# Editing a helical minibinder for an SMI1/KNR4 family protein

The target, an SMI1/KNR4 family protein from Planctomycetota: MSNEHLPKLLEIPRGGSPPFEGNWRSVEQPLGLALPGSYKTLVDRFGASTWADFLHVLSPFDEEYNLQDVGRQVIEADKVSRSKFPSHYPLPLFPEAGGLLPWAVTDNGDVLYFITRGPADDWPTLIKGPRAPEFEVSFLAPAMLAYRIAAGFYRSTILPEL

The starting binder, 76 residues long: SEENKEIMEEALEKAKEIIETVGEFDEEVKETLETIGEIMKLLMKNNPDTEETVEQMKEALERMKKILKKHREKKQ

Here is the predicted structure of the unmutated complex.
């Protein structure tokens, strides 16, 4: 998906800070991964954005919805759950190779993860609720996925209709 | 349902054929396709065999076909 679609599709997210001149190199080097260009564009434009007062896109540059801090907390909880229910976690967890890396969270505790295998621009999103083994996968770019969830155009058995 | 299971099994078989078609020429493309194939197997294993799961399987297969088409166009 090209950057030309973001302005037309992103009419209503409520961001934290104004567009931010973040240094993505200083994020990606310690992370050990390049992040998808479309995710970086989303964050560059809107920061850590909140969609439909429900879906919170994480940013490495935001204090509250911080990519690294919230991601670490989510993954730590996932590791505890995996130790008890390993069949619920068939994919690795970041920083394990190809592991799930959180990039958005919902007020219900659902998490949207990149599946970090292969080129970053091709990473799908895995969607998982807090207490169930089921998951969904989306091949939409991050901005389009956020928009469709917020606008009520994303059919899901995990996420509520908005 | 029996019909949904058959559709998903057919999608997995087509995904396997696509992966075998790419061969060893482009390791990055093959890795991407194999990742999608693994996701398809996990969707079928971890989810109920509902119409929603079938649609996700179909979407994954369509993504694989698109990647293969793009790869073949680049080789011209």
């Amino acid at each position: 998906m090209s950057n030309e679609h973001l302005p037309k599709l992103l009419e209503i997210p409520r961001g934290g800070s104004p567009p931010f001149e973040g240094n993505w190199r200083s994020v990606e080097q310690p992370l050990g991964l390049a992040l998808p260009g479309s995710y970086k564009t989303l964050v560059d434009r809107f920061g850590a954005s909140t969609w439909a007062d429900f879906l919170h896109v994480l940013s490495p540059f935001d204090e509250e919805y911080n990519l690294q801090d919230v991601g670490r907390q989510v993954i730590e909880a996932d590791k505890v759950s995996r130790s008890k229910f390993p069949s619920h976690y068939p994919l690795p967890l970041f920083p394990e190779a190809g592991g799930l890396l959180p990039w958005a969270v919902t007020d219900n505790g659902d998490v949207l993860y990149f599946i970090t295998r292969g080129p970053a621009d091709d990473w799908p999103t895995l969607i998982k609720g807090p207490r169930a083994p089921e998951f969904e996968v989306s091949f939409l770019a991050p901005a389009m996925l956020a928009y469709r969830i917020a606008a009520g155009f994303y059919r899901s058995t995990i996420l509520p209709e908005l | 349902s029996e019909e949904n299971k058959e559709i998903m099994e057919e999608a997995l078989e087509k995904a396997k054929e696509i992966i075998e078609t790419v061969g060893e020429f482009d390791e990055e493309v093959k890795e991407t396709l194999e990742t999608i194939g693994e996701i398809m197997k996990l969707l079928m294993k971890n989810n109920p065999d509902t119409e929603e799961t079938v649609e996700q399987m179909k979407e994954a297969l369509e993504r694989m076909k698109k990647i293969l088409k793009k790869h073949r166009e680049k080789k011209q």

The target site combines hydrophobic residues on strands (I115, V137) and loops (P90, L91, F135, F139) with charged ones such as R117 and D122. The binder meets it with helices 2 and 3. Below, residues numbered above 76 are the target's, and the rest are the binder's.

All structures and binding effects here are computed, not measured, and may be mistaken. Each mutant is built on and compared with the running best, initially the starting binder.

## I36→P, L42→M, A60→L

What happens to binding in this mutant? It likely drops sharply, and no reliable complex emerges. I36 and A60 originally rest against target F139, and L42 against P90, L91 and F135. Proline may disrupt helix 2, though the other edits could share the blame.

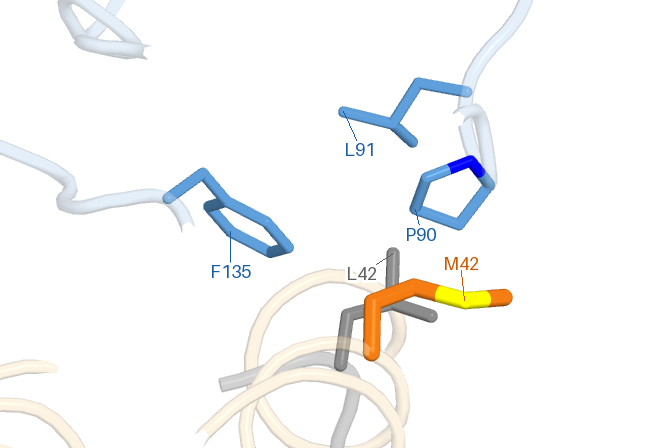
L42→M, with the old side chain gray, the new one orange, and target P90, L91 and F135 blue. Only one of the repeated predictions is pictured each time, with dashes for its possible hydrogen bonds; the text goes by what most predictions agree on, which may be fewer bonds.

## I39→V, L43→M, N47→L

Do these edits enhance binding? No, it is predicted to be greatly diminished, with the binder's placement uncertain. Valine shortens a side chain that reaches target I115, P124 and V137. The other edits alter two contacts with F135, including N47's hydrogen bond to its backbone. No single culprit stands out.

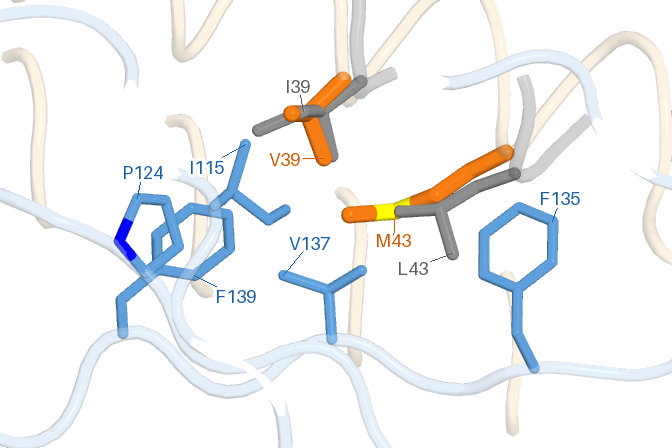
I39→V and L43→M with target I115, P124, F135, V137 and F139.

## I39→D, N47→L, E59→Q

Would you keep this mutant or drop it? Drop it: predicted binding suffers badly, and no convincing pose forms. E59 only grazes target F139, but I39 lies among hydrophobic residues, where burying aspartate's charge is probably costly.

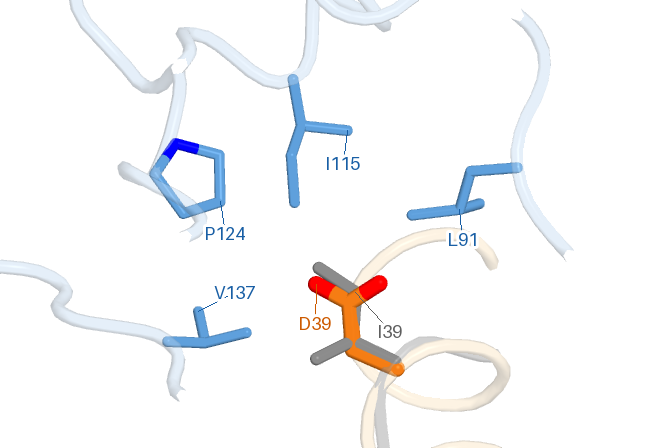
I39→D laid onto the earlier design's pose, with target L91, I115, P124 and V137.

## E59→D, R63→Q, K70→R

True or false: these helix 3 edits strengthen binding. True, modelled binding improves, and all three enter the running best. D59 and Q63 meet target F139 much as their predecessors do. K70 has no steady partner, whereas R70 forms a salt bridge with D122, a plausible source of the gain.

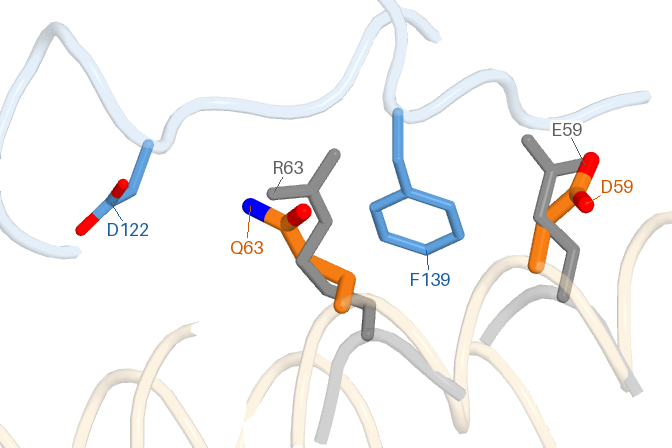
R63→Q and E59→D with target D122 and F139.

## E28→Q, I39→V, L42→R

True or false: this mutant changes binding very little. True, as predicted, so the running best stays. Q28 still meets target P119, while V39 loses I115 and R42 loses L91. E34 replaces E38 as R117's salt-bridge partner, and small gains nearby may offset the lost packing.

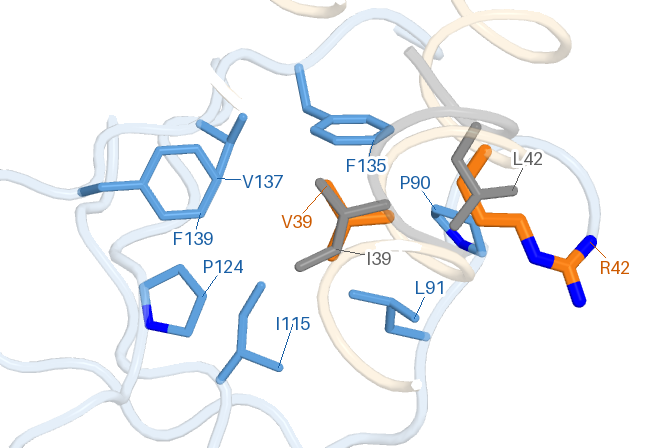
L42→R and I39→V with target P90, L91, I115, F135 and V137.

## T35→Y, D59→V, I67→N

Does this mutant outperform the running best? No, it is predicted to fall far short. Y35 adds target I115, V59 settles against F139, and N67 hydrogen-bonds to D122. But the binder shifts, separating I36 from F139, E38 from R117 and I39 from V137. The new contacts apparently cannot repay those losses.

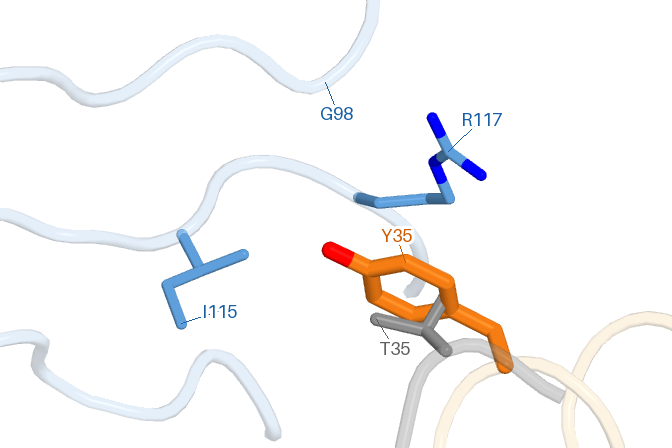
T35→Y with target G98, I115 and R117.

## E28→D, E52→Q, A60→I

Where does binding go with these edits? Likely far down, leaving no dependable pose. In the running best, E28 touches target P119, E52 meets R155 and T157, and A60 sits against F139. Isoleucine may crowd that ring, and neutralizing E52 may weaken an attraction to R155.

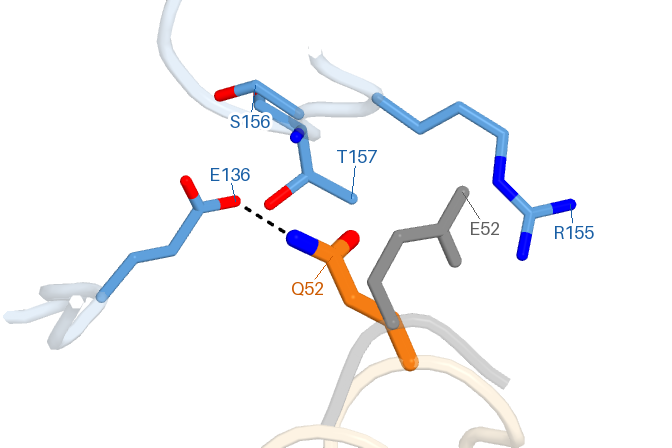
E52→Q with target E136, R155, S156 and T157.

## T32→H, N47→M, Q56→Y

Is binding enhanced here? No, computed binding is much diminished. H32 packs against target P119 and D122, and Y56 hydrogen-bonds to E136. However, N47's and Q56's hydrogen bonds to the backbone of F135 and V137 both vanish, which may loosen this edge of the interface.

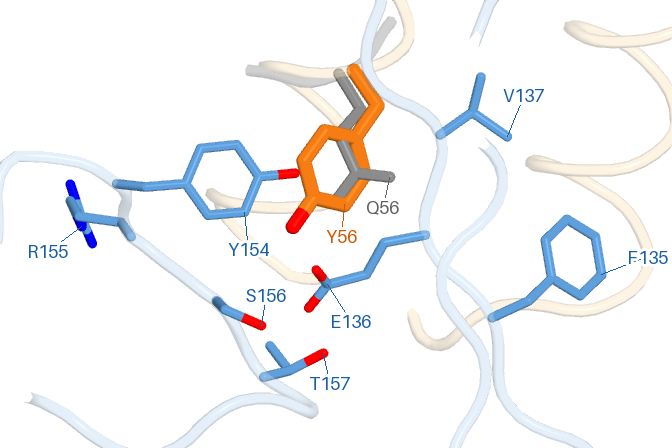
Q56→Y with target F135, E136, V137 and R155.

## L42→V, Q63→R, R70→E

Is this mutant worth keeping? No, expected binding suffers heavily. V42 loses target L91, and E38 loses its bridge to R117. R63 takes over the bridge to D122, while E70 has no steady partner. Reversing the charge near that aspartate may contribute to the decline.

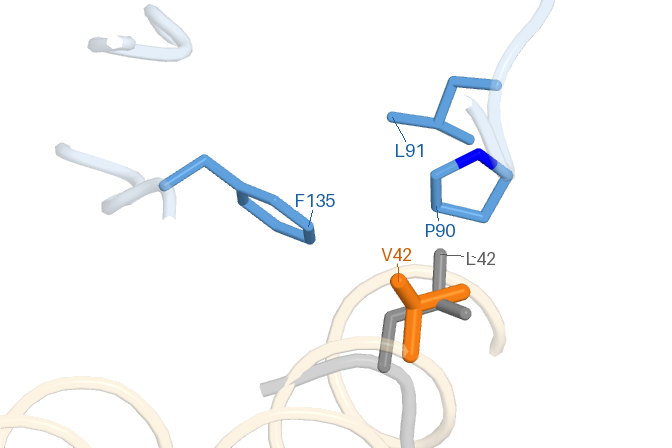
L42→V with target P90, L91 and F135.

## T35→E, D59→L, I67→Y

True or false: this trio strengthens binding. False, it is predicted to weaken. E35 touches target R117 without forming a salt bridge, L59 reaches F139 and L140, and Y67 meets P119. The binder shifts again, and losing the same I36, E38 and I39 contacts probably outweighs the new packing.

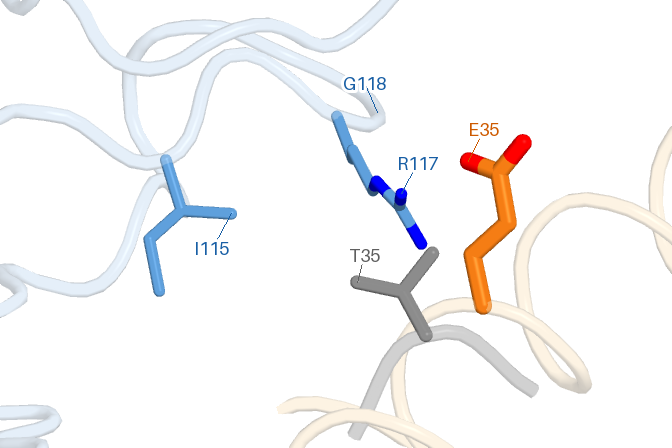
T35→E with target I115, R117 and G118.

## A11→L, E38→Y, A60→G

True or false: these edits make little difference. False, predicted binding improves, and all three join the running best. Y38 trades the salt bridge with target R117 for packing against L91 and a hydrogen bond to P90's backbone, a pairing suited to a ring tipped with a hydroxyl.

G60 eases off F139, perhaps letting the helices settle, as L43 gains E136 and V137 and I67 gains D122. L11, in helix 1, makes no lasting target contact. The edits' contributions cannot be separated.

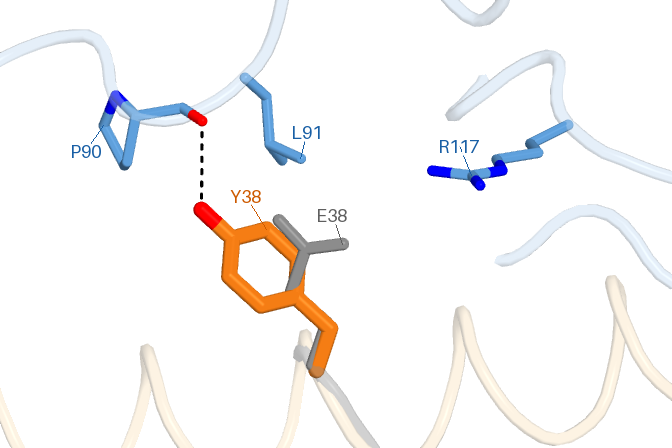
E38→Y with target P90, L91 and R117.

## L42→I, N47→L, E55→R

Is it fair to say this mutant beats the running best? No, it is modelled as on par and is not adopted. I42 loses target L91, L47 touches F135 without the hydrogen bond, and R55 brings a like charge near R155. Gains elsewhere, including Y38 against R117, may compensate.

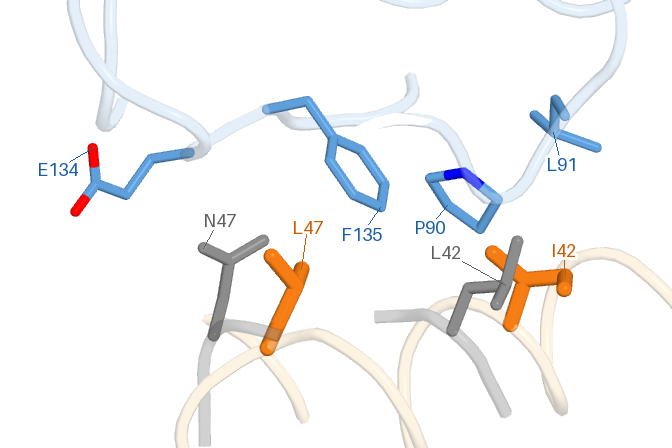
L42→I and N47→L with target P90, L91, E134 and F135.

## E31→F, G60→A, I67→M

What do these edits do to binding? It likely goes down. F31 still lies against target R117 but cannot form E31's salt bridge, while M67 keeps D122. A60 presses on F139 again and L43 loses E136, consistent with a preference for glycine at 60.

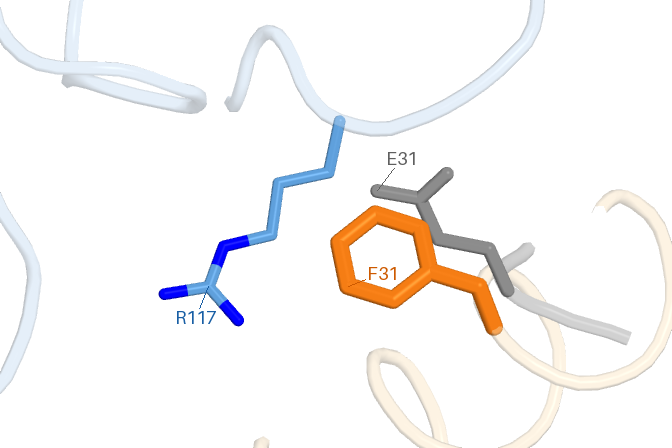
E31→F with target R117.

## L42→V, N47→L, K58→R

Does this combination enhance binding? No, the prediction is essentially unaltered, and the running best stands. V42 keeps target P90 and L91 but loses F135, and R58 has no stable target contact. L47 again gives up the backbone hydrogen bond, suggesting that bond is dispensable here.

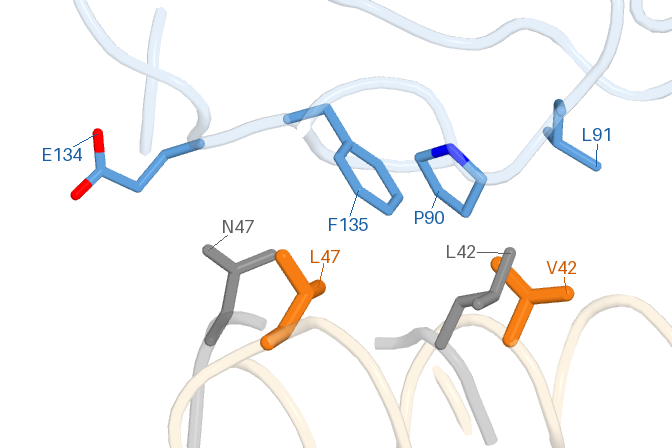
L42→V and N47→L with target P90, L91, E134 and F135.

## L43→I, D59→E, R70→Q

Keep this one or drop it? Drop it: computed binding is far weaker. Where L43 spans target F135, E136 and V137, isoleucine reaches only V137, and Q70 loses the bridge to D122. E59's new hydrogen bond to F139's backbone seems too little to compensate.

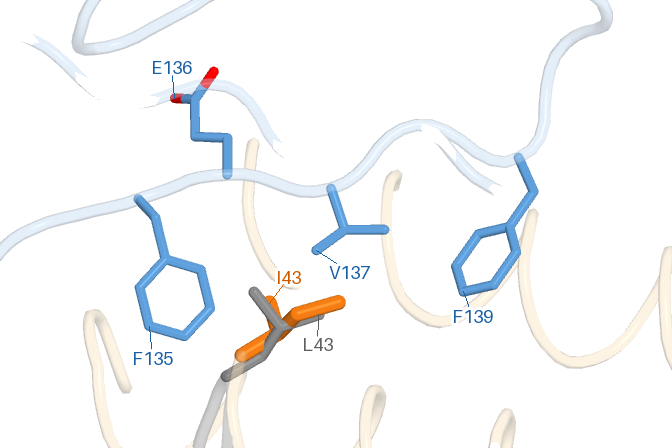
L43→I with target F135, E136, V137 and F139.

## E31→G, T35→L, Y38→L

True or false: binding hardly changes in this mutant. True, by prediction, and the edits are not carried forward. The salt bridge to target R117 disappears, along with hydrogen bonds to R117 and P90. But L35 adds I115, and I39 gains P124 and F139, so hydrophobic packing may substitute for polar contacts.

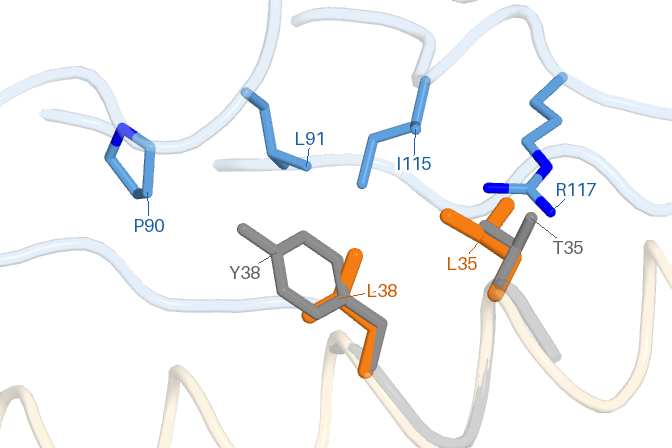
T35→L and Y38→L with target P90, L91, I115 and R117.

## I36→F, L43→Y, G60→K

True or false: this mutant binds much like the running best. False, predicted binding deteriorates severely, with no trustworthy pose. I36 and G60 face target F139, while L43 lies along F135 to V137. All three replacements are larger and probably overfill the interface.

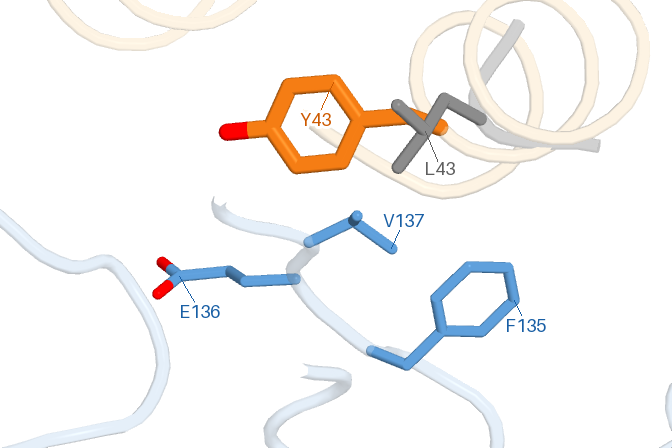
L43→Y with target F135, E136 and V137.

## The resulting binder

The best design carries A11→L, E38→Y, E59→D, A60→G, R63→Q and K70→R. It is predicted to bind far better than the start, with a confidently modelled interface.

Its sequence: SEENKEIMEELLEKAKEIIETVGEFDEEVKETLETIGYIMKLLMKNNPDTEETVEQMKDGLEQMKKILKRHREKKQ

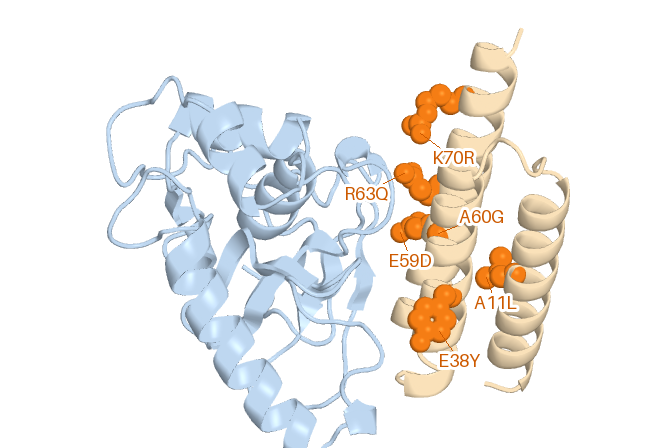
The final complex, with the target pale blue, the binder pale orange, and side chains that differ from the start as orange spheres.

## What this target wants

Because the edits come in groups, each position's preference is an inference. The predictions favor a hydrophobic stripe of moderate size on helix 2: I36 against target F139, I39 against I115 and V137, and L43 along F135 to V137. They also favor very little bulk at binder position 60, opposite F139.

Around that core, they favor R70 pairing with target D122, Q56 hydrogen-bonding to V137's backbone, and Y38 reaching P90 and L91, although a mutant with leucines at 35 and 38 does about as well. Positions 42 and 47 can tolerate substitution in some combinations.

The predictions argue against proline in helix 2, a charge at 39, aromatic rings at 36 and 43, large residues at 60, and removing the positive charge at 70. Extra contacts that come with a shift of the whole binder also look like a poor trade.